# Recognizing an S1 motif domain-containing protein with a helical minibinder

A surface of strands and loops, with apolar side chains scattered among charged and polar ones, poses an awkward chemical problem. A binder must cover the apolar groups without taking water from their neighbors and leaving them unpaired. Here the surface belongs to an S1 motif domain-containing protein from Micromonosporaceae, and its partner is a minibinder of 70 residues.

Target sequence: MSGADELTEARRRFPRGDRVRGRVSAVPWGPGRTGLFVDLGAEPDGFVDVLHLPEDANQWPPVGREGVFEVLHHRPGQVRLFPLDAGMRAKRYRVSNWSGEEWAAATARYPVGSLVTGVVTGVFPSDRSYGVRFDDVTSSVEYDGAPPVVGHVGSYTVTRHLEWTRQLLVRPSS

Starting binder sequence: SEELVDKQLKGKDKKTVKKLKKLIRKAAKYVSKNFKKFKKAKLKFYDIASKQGVPYQFIDLVFDPIKFGY

Backbone model:
Amino acid sequence: MSGADELTEARRRFPRGDRVRGRVSAVPWGPGRTGLFVDLGAEPDGFVDVLHLPEDANQWPPVGREGVFEVLHHRPGQVRLFPLDAGMRAKRYRVSNWSGEEWAAATARYPVGSLVTGVVTGVFPSDRSYGVRFDDVTSSVEYDGAPPVVGHVGSYTVTRHLEWTRQLLVRPSS
Amino acid sequence: SEELVDKQLKGKDKKTVKKLKKLIRKAAKYVSKNFKKFKKAKLKFYDIASKQGVPYQFIDLVFDPIKFGY
């Protein structure tokens, strides 16, 4: 299976923003370094970035620990995860840089199902995604075929509010 | 990592791209020695780049801990 096919399959099996159950399968660099791998019950395996785990290495989960994870994005043959269990996740770090107040305002302004007019800010072939900006918000869209050109203005639907990582997910409306 | 920035952020403000590349070099220098400095560089990169419309998954590709922390 090619790298492009592996990315497509990873996205199909573990859609971005989903919550998935998994079990820590390896901590190859030891606690406090790099990250750890998660068995999701199907290929591909998950990976948790060191930034998504407690700063105190003694608080890292052991191999065999089960948990719930948010799907952040994908690589060919790999799912990038954020742990949602309070005992496993980073205490302060979130994927976005919004404060709690900024997040509350953003979700109130952009409820799930709402329409926004966005501009494509960049196209990133390395993981087949493109950035979309509306007002002062940056989000992104995964693609399989031809992406829009940078500067394209289009309509997007807010599809999810990811509360812990403070992300607004969007999809093209048409 | 700096190559990805050069290739995929080429159209952004040149001063901003220079600063982002500095953060990558700083992160590479410290990743195996000082996790706090690596984290700080990644978070600063995110703050600057997101204001330019760069999504998190690209930033995570640039600051991939597997590539930095071997």

All structures and outcomes described here come from computation, and none has been checked by experiment. Each variant carries substitutions in the binder and is compared with the template, the best design up to that point, which at first is the starting sequence.

## Helices 3 and 4

Y56F/D64W is predicted to destabilize the complex. In helix 4, binder Tyr56 hydrogen-bonds to target His52 and lies against Leu72, His73 and Val95; phenylalanine keeps only Leu72 and Val95. Binder Asp64 forms a salt bridge with target Arg80, whereas tryptophan rests against Arg75 and Gln78, and the binder shifts. Removing a carboxylate beside two arginines is a plausible cost, although the two substitutions cannot be separated.

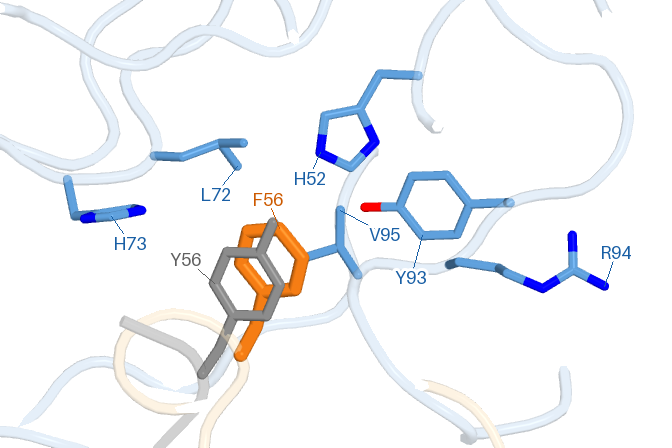
Y56F, with the old side chain in gray, the new one in orange and target residues, including His52, Leu72, His73 and Val95, in blue. Dashes in these pictures mark polar contacts in a single prediction; a bond that most other predictions lack is treated as absent in the text.

With F35I/Q57I, computed binding goes down. Binder Ile35, in helix 3, keeps the phenylalanine's contact with target Val50 and adds Arg33. In helix 4, Ile57 still meets target His73 and reaches Phe124, but cannot make the glutamine's hydrogen bond to Ser140. Contacts from binder helix 1 also fall away, so the penalty has several possible sources.

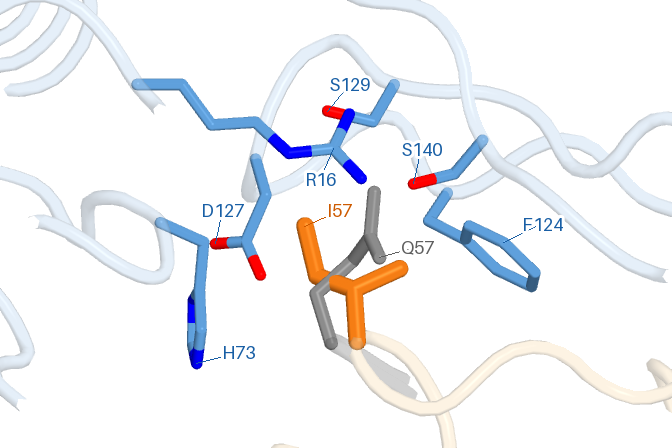
Q57I among target Arg16, His73, Phe124, Asp127 and Ser140.

F35W/S50T ranks lower than the template. Binder Trp35 leaves target Val50 for Arg33, while Thr50, like the serine before it in helix 3, only grazes target Asn97 and Thr138. The binder's C-terminus gains hydrogen bonds to target Thr34, but helix 1 again loses contacts. The bulkier indole may seat the binder differently, though its effect is not isolated.

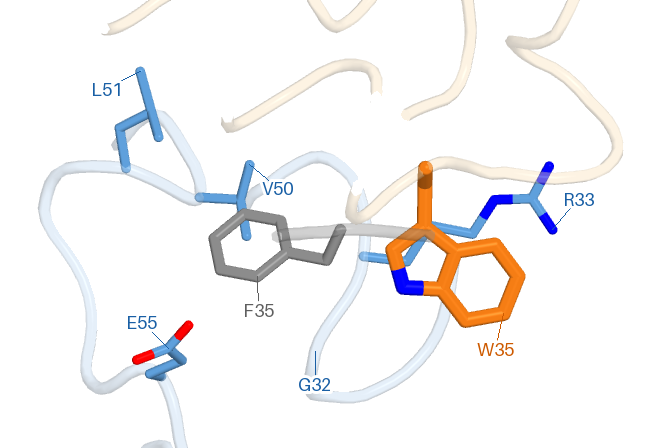
F35W beside target Gly32, Arg33, Val50 and Leu51.

F35V/D60E is predicted to be tolerated, and the template stays. Binder Val35 still reaches target Val50. In helix 4, Glu60 remains against target His73 and near the like-charged Asp49, but lacks the aspartate's hydrogen bond to His73 and salt bridge to Arg80. Those bonds may be worth little, or a new contact between binder Phe38 and target Leu51 may compensate.

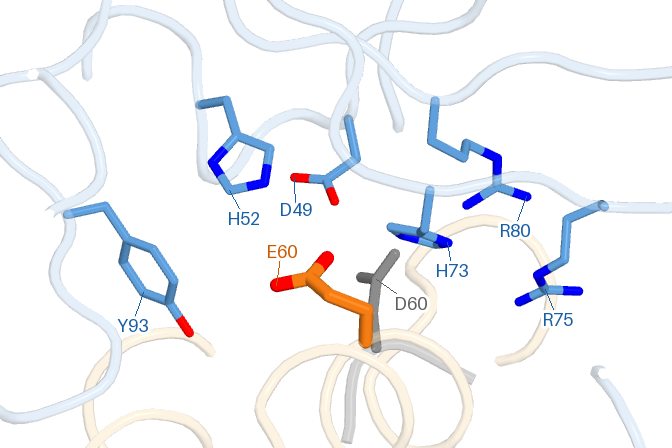
D60E near target Asp49, His73, Arg75 and Arg80.

## The loop into helix 4 and its surroundings

G53Y is predicted to be severely damaging. Binder Gly53 makes a backbone hydrogen bond to target Thr121; with tyrosine there, the binder cannot be placed reliably. Glycine fits tight spaces and adopts backbone angles that other residues resist, and this loop may depend on either property.

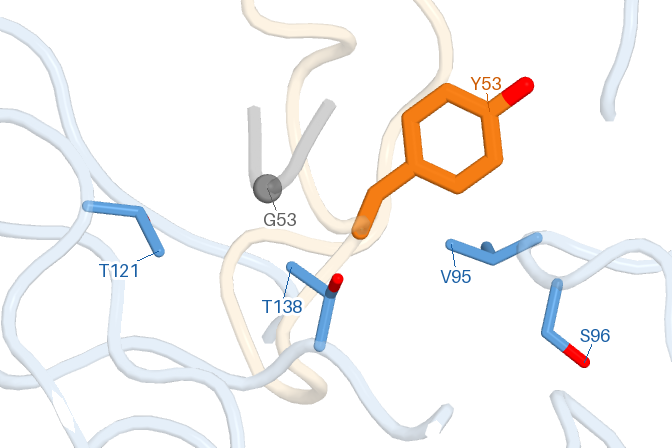
G53Y laid onto the template's pose, with target Val95, Ser96, Thr121 and Thr138.

Y56L leaves computed binding about level. Leucine preserves the tyrosine's packing against target Leu72, His73 and Val95 while giving up the hydrogen bond to His52, which suggests that apolar coverage is the main job here. Binder Gly53 also loses its hydrogen bond, so that bond alone is unlikely to explain G53Y.

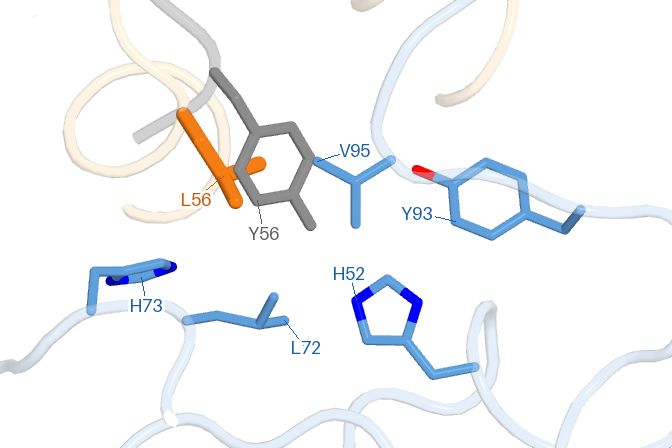
Y56L with target His52, Leu72, His73 and Val95.

S32D/V54N is a much poorer predicted binder. In the template, Ser32 of helix 2 hardly reaches target Arg33, and Val54 of the loop just brushes target Thr138. The variant has no dependable docking arrangement, and such marginal contacts do not explain so large a loss.

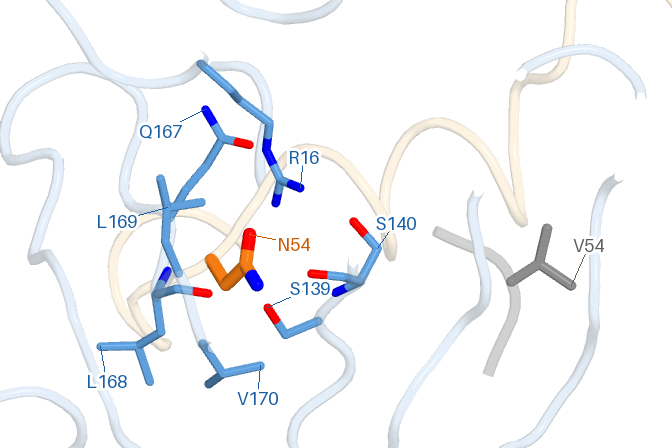
V54N laid onto the template's pose, near target Arg16, Ser139 and Ser140.

Computed binding goes down with P55N. Binder Pro55 nestles against target Phe124, Gly131 and Ser140, whereas the asparagine variant has no well-defined binding mode. Proline offers an apolar ring and restrains the backbone; asparagine does neither.

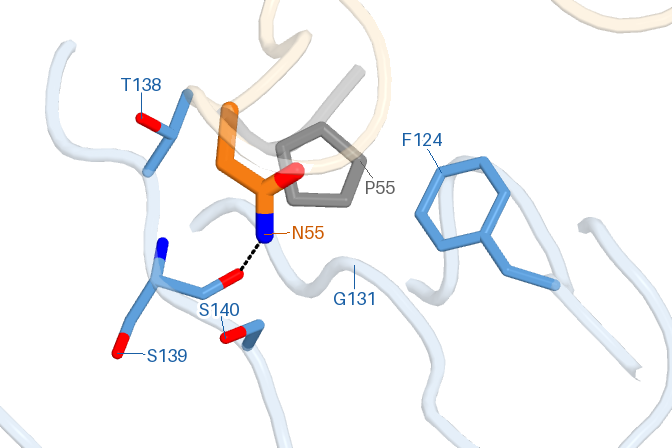
P55N facing target Phe124, Gly131 and Ser140.

P55K ranks lower as well. The proline's contacts with the target strands again give way to an uncertain placement. Since a neutral amide and a long cation both fall short, the likely common cause is loss of the compact ring.

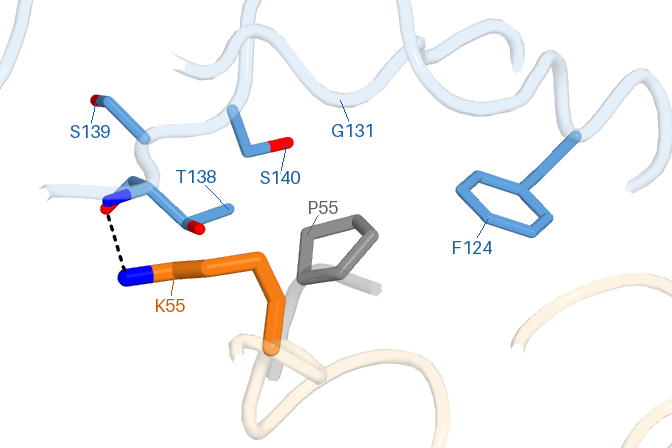
P55K facing target Phe124, Gly131, Thr138 and Ser140.

## Helical faces against the target's loops

D47S is predicted to be tolerated, without displacing the template. Binder Asp47, in helix 3, hydrogen-bonds to target Asn97, which the shorter serine scarcely reaches. The bond appears dispensable, perhaps because water can replace it.

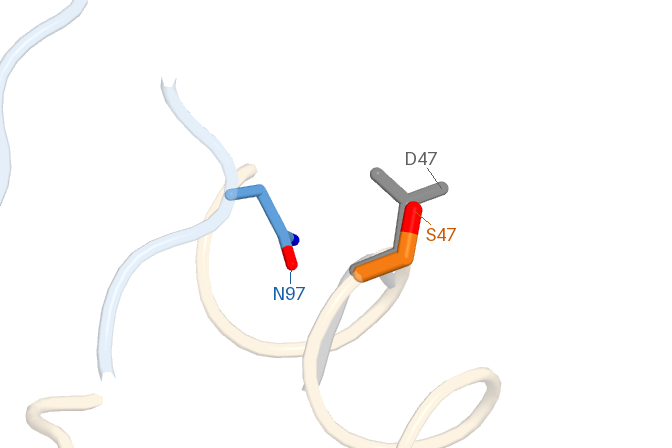
D47S beside target Asn97.

Q57S ranks about the same as the template. Serine keeps the contact with target His73 and hydrogen-bonds to Asp127 in place of Ser140. This polar patch seems to offer alternative partners, which serine can use and the earlier isoleucine cannot.

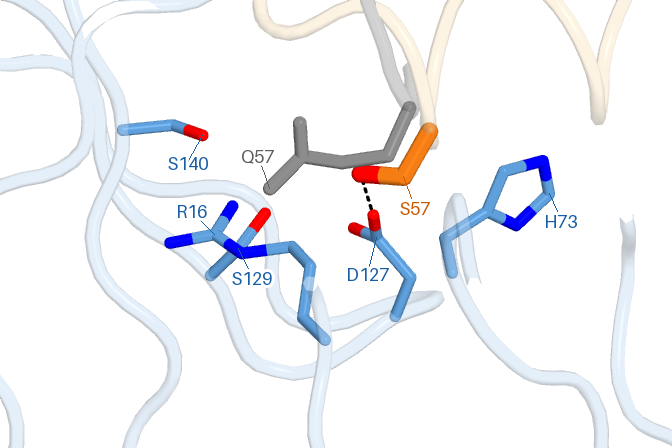
Q57S among target His73, Asp127 and Ser140.

F35Y/L43V makes little difference to computed binding. In helix 3, Tyr35 lies against target Gly32 instead of Val50, and Val43 keeps the leucine's contact with target Tyr93 while adding Leu51. The packing is rearranged without evident profit, and the starting design remains the template.

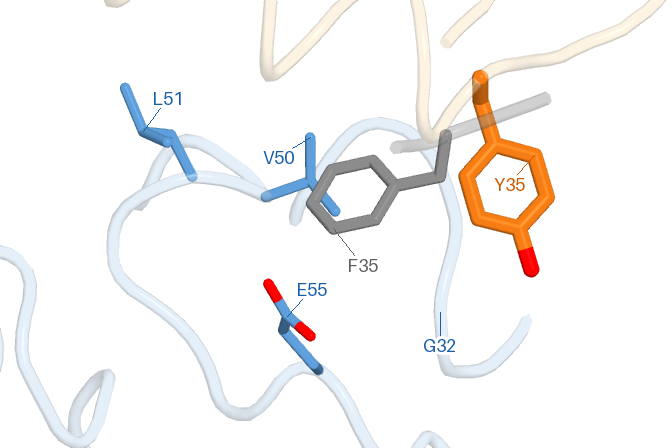
F35Y near target Gly32, Val50 and Leu51.

Y46S is predicted to destabilize the complex greatly. Binder Tyr46 extends from helix 3 across target Ser96 and Asn97, and with serine no trustworthy pose emerges. Both side chains carry a hydroxyl, so the ring's reach and broad surface are probably what this target loop requires.

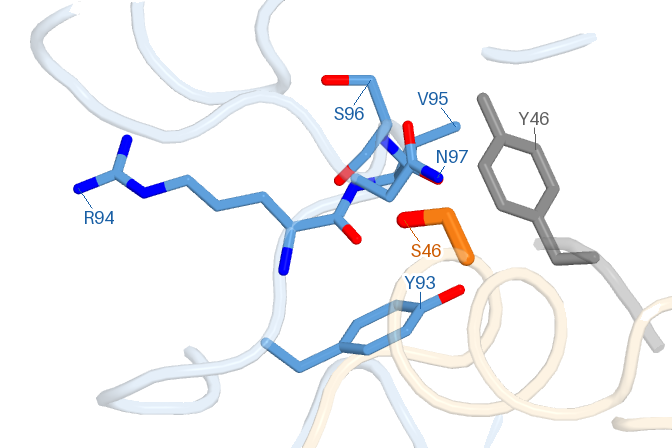
Y46S laid onto the template's pose, alongside target Tyr93 through Asn97.

## Helix 1 and the flanks of the interface

With Q8V/K39R, computed binding goes up sharply. In helix 1, Val8 drops the glutamine's hydrogen bond to target Ser126 but stays on Phe124. Binder Leu4 and Lys7 join it on that ring as Leu9 leaves, and Lys7 also hydrogen-bonds to the backbone of target Val123. In helix 3, Arg39 exchanges the lysine's contact with target Leu51 for Val50 and Glu55.

Better apolar coverage of the target's ring and a guanidinium near its glutamate could both contribute, but neither is tested alone. Both substitutions are carried forward in the new template.

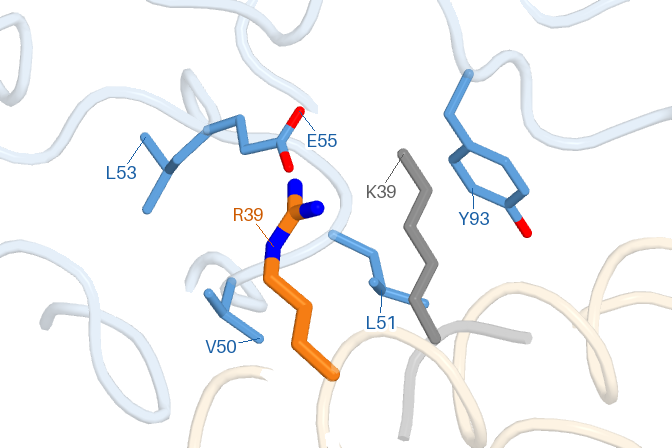
K39R with target Val50, Leu51 and Glu55.

L61E/G69W ranks far below this template. Leu61, in helix 4, now lies against target Phe124 and Asp127; glutamate instead meets Arg75 and hydrogen-bonds to Ser126. In the binder's tail, Trp69 adds contacts with target Trp29, Arg33 and Thr34 where glycine has no lasting ones, yet binder Leu4 and Lys7 let go of target Phe124. Disturbed packing around that ring may outweigh the added contacts.

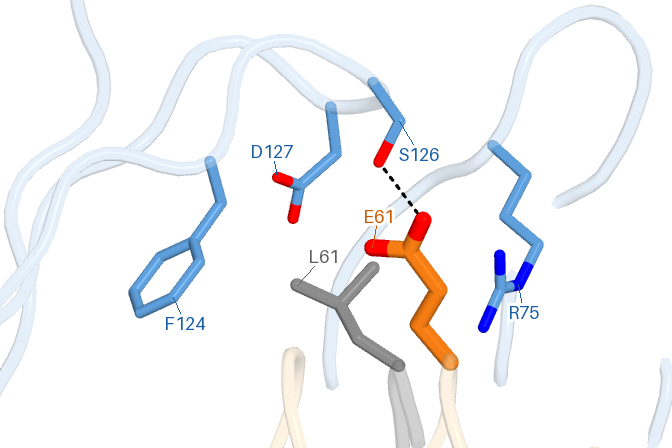
L61E among target Arg75, Phe124, Ser126 and Asp127.

K67L is predicted to be advantageous and enters the template. Binder Lys67, near the end of helix 4, has no persistent partner, whereas leucine settles against target Thr34. The adjacent binder Phe68 gains contacts with target Trp29 and Phe47, and binder Tyr46 gains a hydrogen bond to the backbone of target Ser96, although helix 3 gives up other contacts. An apolar side chain seems to help this end of helix 4 lie against the target's aromatic patch.

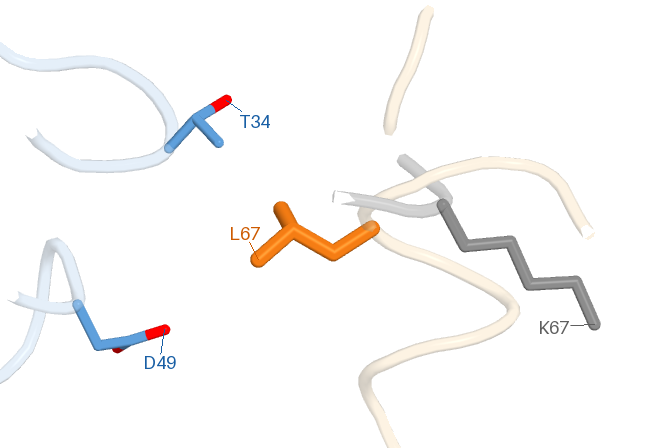
K67L beside target Thr34 and Asp49.

K7V/R39N sends computed binding steeply down. Binder Val7 loses the lysine's contact with target Phe124 and only skims Thr121. Binder Asn39 leaves target Leu51 and Glu55 for Val50 and a hydrogen bond to the Gly32 backbone. Farther away, binder Gln57 loses its hydrogen bonds to target Arg16 and Asp127. Each substitution removes both length and positive charge, and either could be responsible.

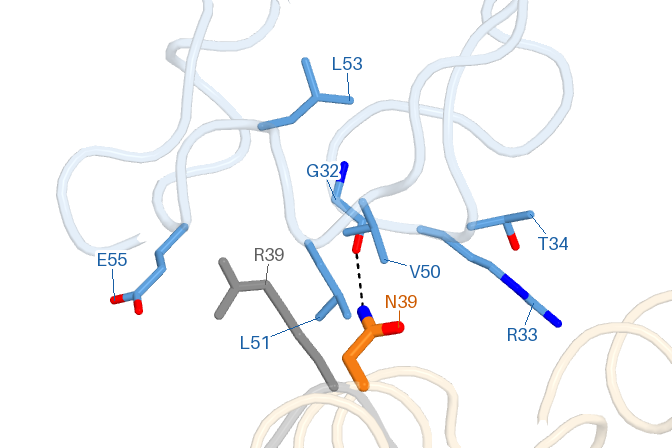
R39N near target Gly32, Val50, Leu51 and Glu55.

L61W is a poorer predicted binder than the template. Tryptophan turns to target Arg75 and Ser126, abandoning the leucine's contacts with Phe124 and Asp127, and binder Leu4 and Lys7 again lose target Phe124. The resemblance to the Glu61 variant suggests that this position needs the size and shape of leucine as well as its hydrophobicity.

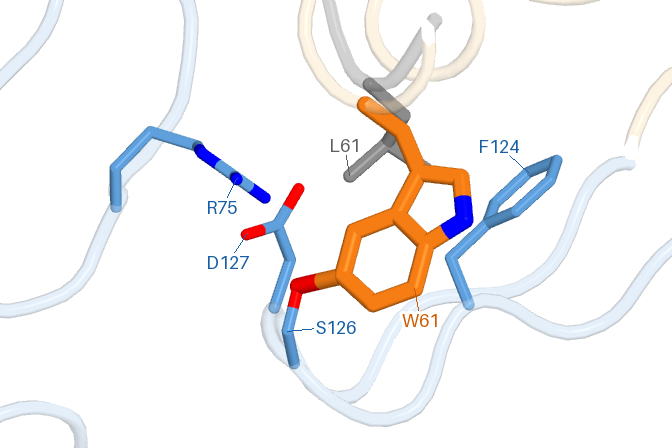
L61W among target Arg75, Phe124, Ser126 and Asp127.

## The interface as a whole

The best design carries Q8V/K39R/K67L. It ranks far higher than the starting design, and its interface is predicted with confidence.

Final binder sequence: SEELVDKVLKGKDKKTVKKLKKLIRKAAKYVSKNFKKFRKAKLKFYDIASKQGVPYQFIDLVFDPILFGY

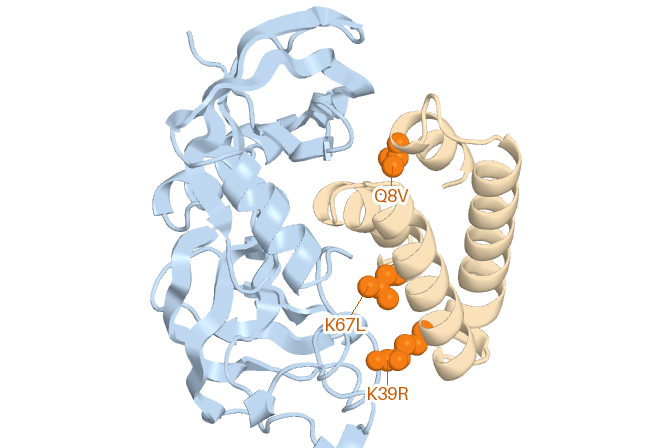
The whole final complex, with the target in pale blue, the binder in pale orange and the side chains of Q8V/K39R/K67L as orange spheres.

The predictions favor a binder that covers the target's aromatic groups on both flanks. Binder Leu4, Lys7, Val8, Phe58 and Leu61 gather around target Phe124, while apolar Leu67 and Phe68 of the binder cover the patch formed by target Trp29, Thr34 and Phe47. Elsewhere on the binder, they favor a large aromatic at position 46, glycine at 53, proline at 55 and an apolar surface at 56, where leucine serves about as well as tyrosine.

The preferred polar pattern rests partly on paired substitutions and is less certain. It places a long cation at binder position 39 near target Glu55, a hydrogen-bonding side chain at 57, and a carboxylate at 64 facing target Arg75 and Arg80. Binder positions 43, 47 and 60 accept the modest changes tried.

The predictions argue against crowding the binder's loop or removing its proline, shrinking its Tyr46, shortening its residues 7 and 39 together, and placing a bulky ring, or probably a negative charge, at its position 61. A substitution that adds contacts locally should always be judged by what it displaces across the rest of the interface.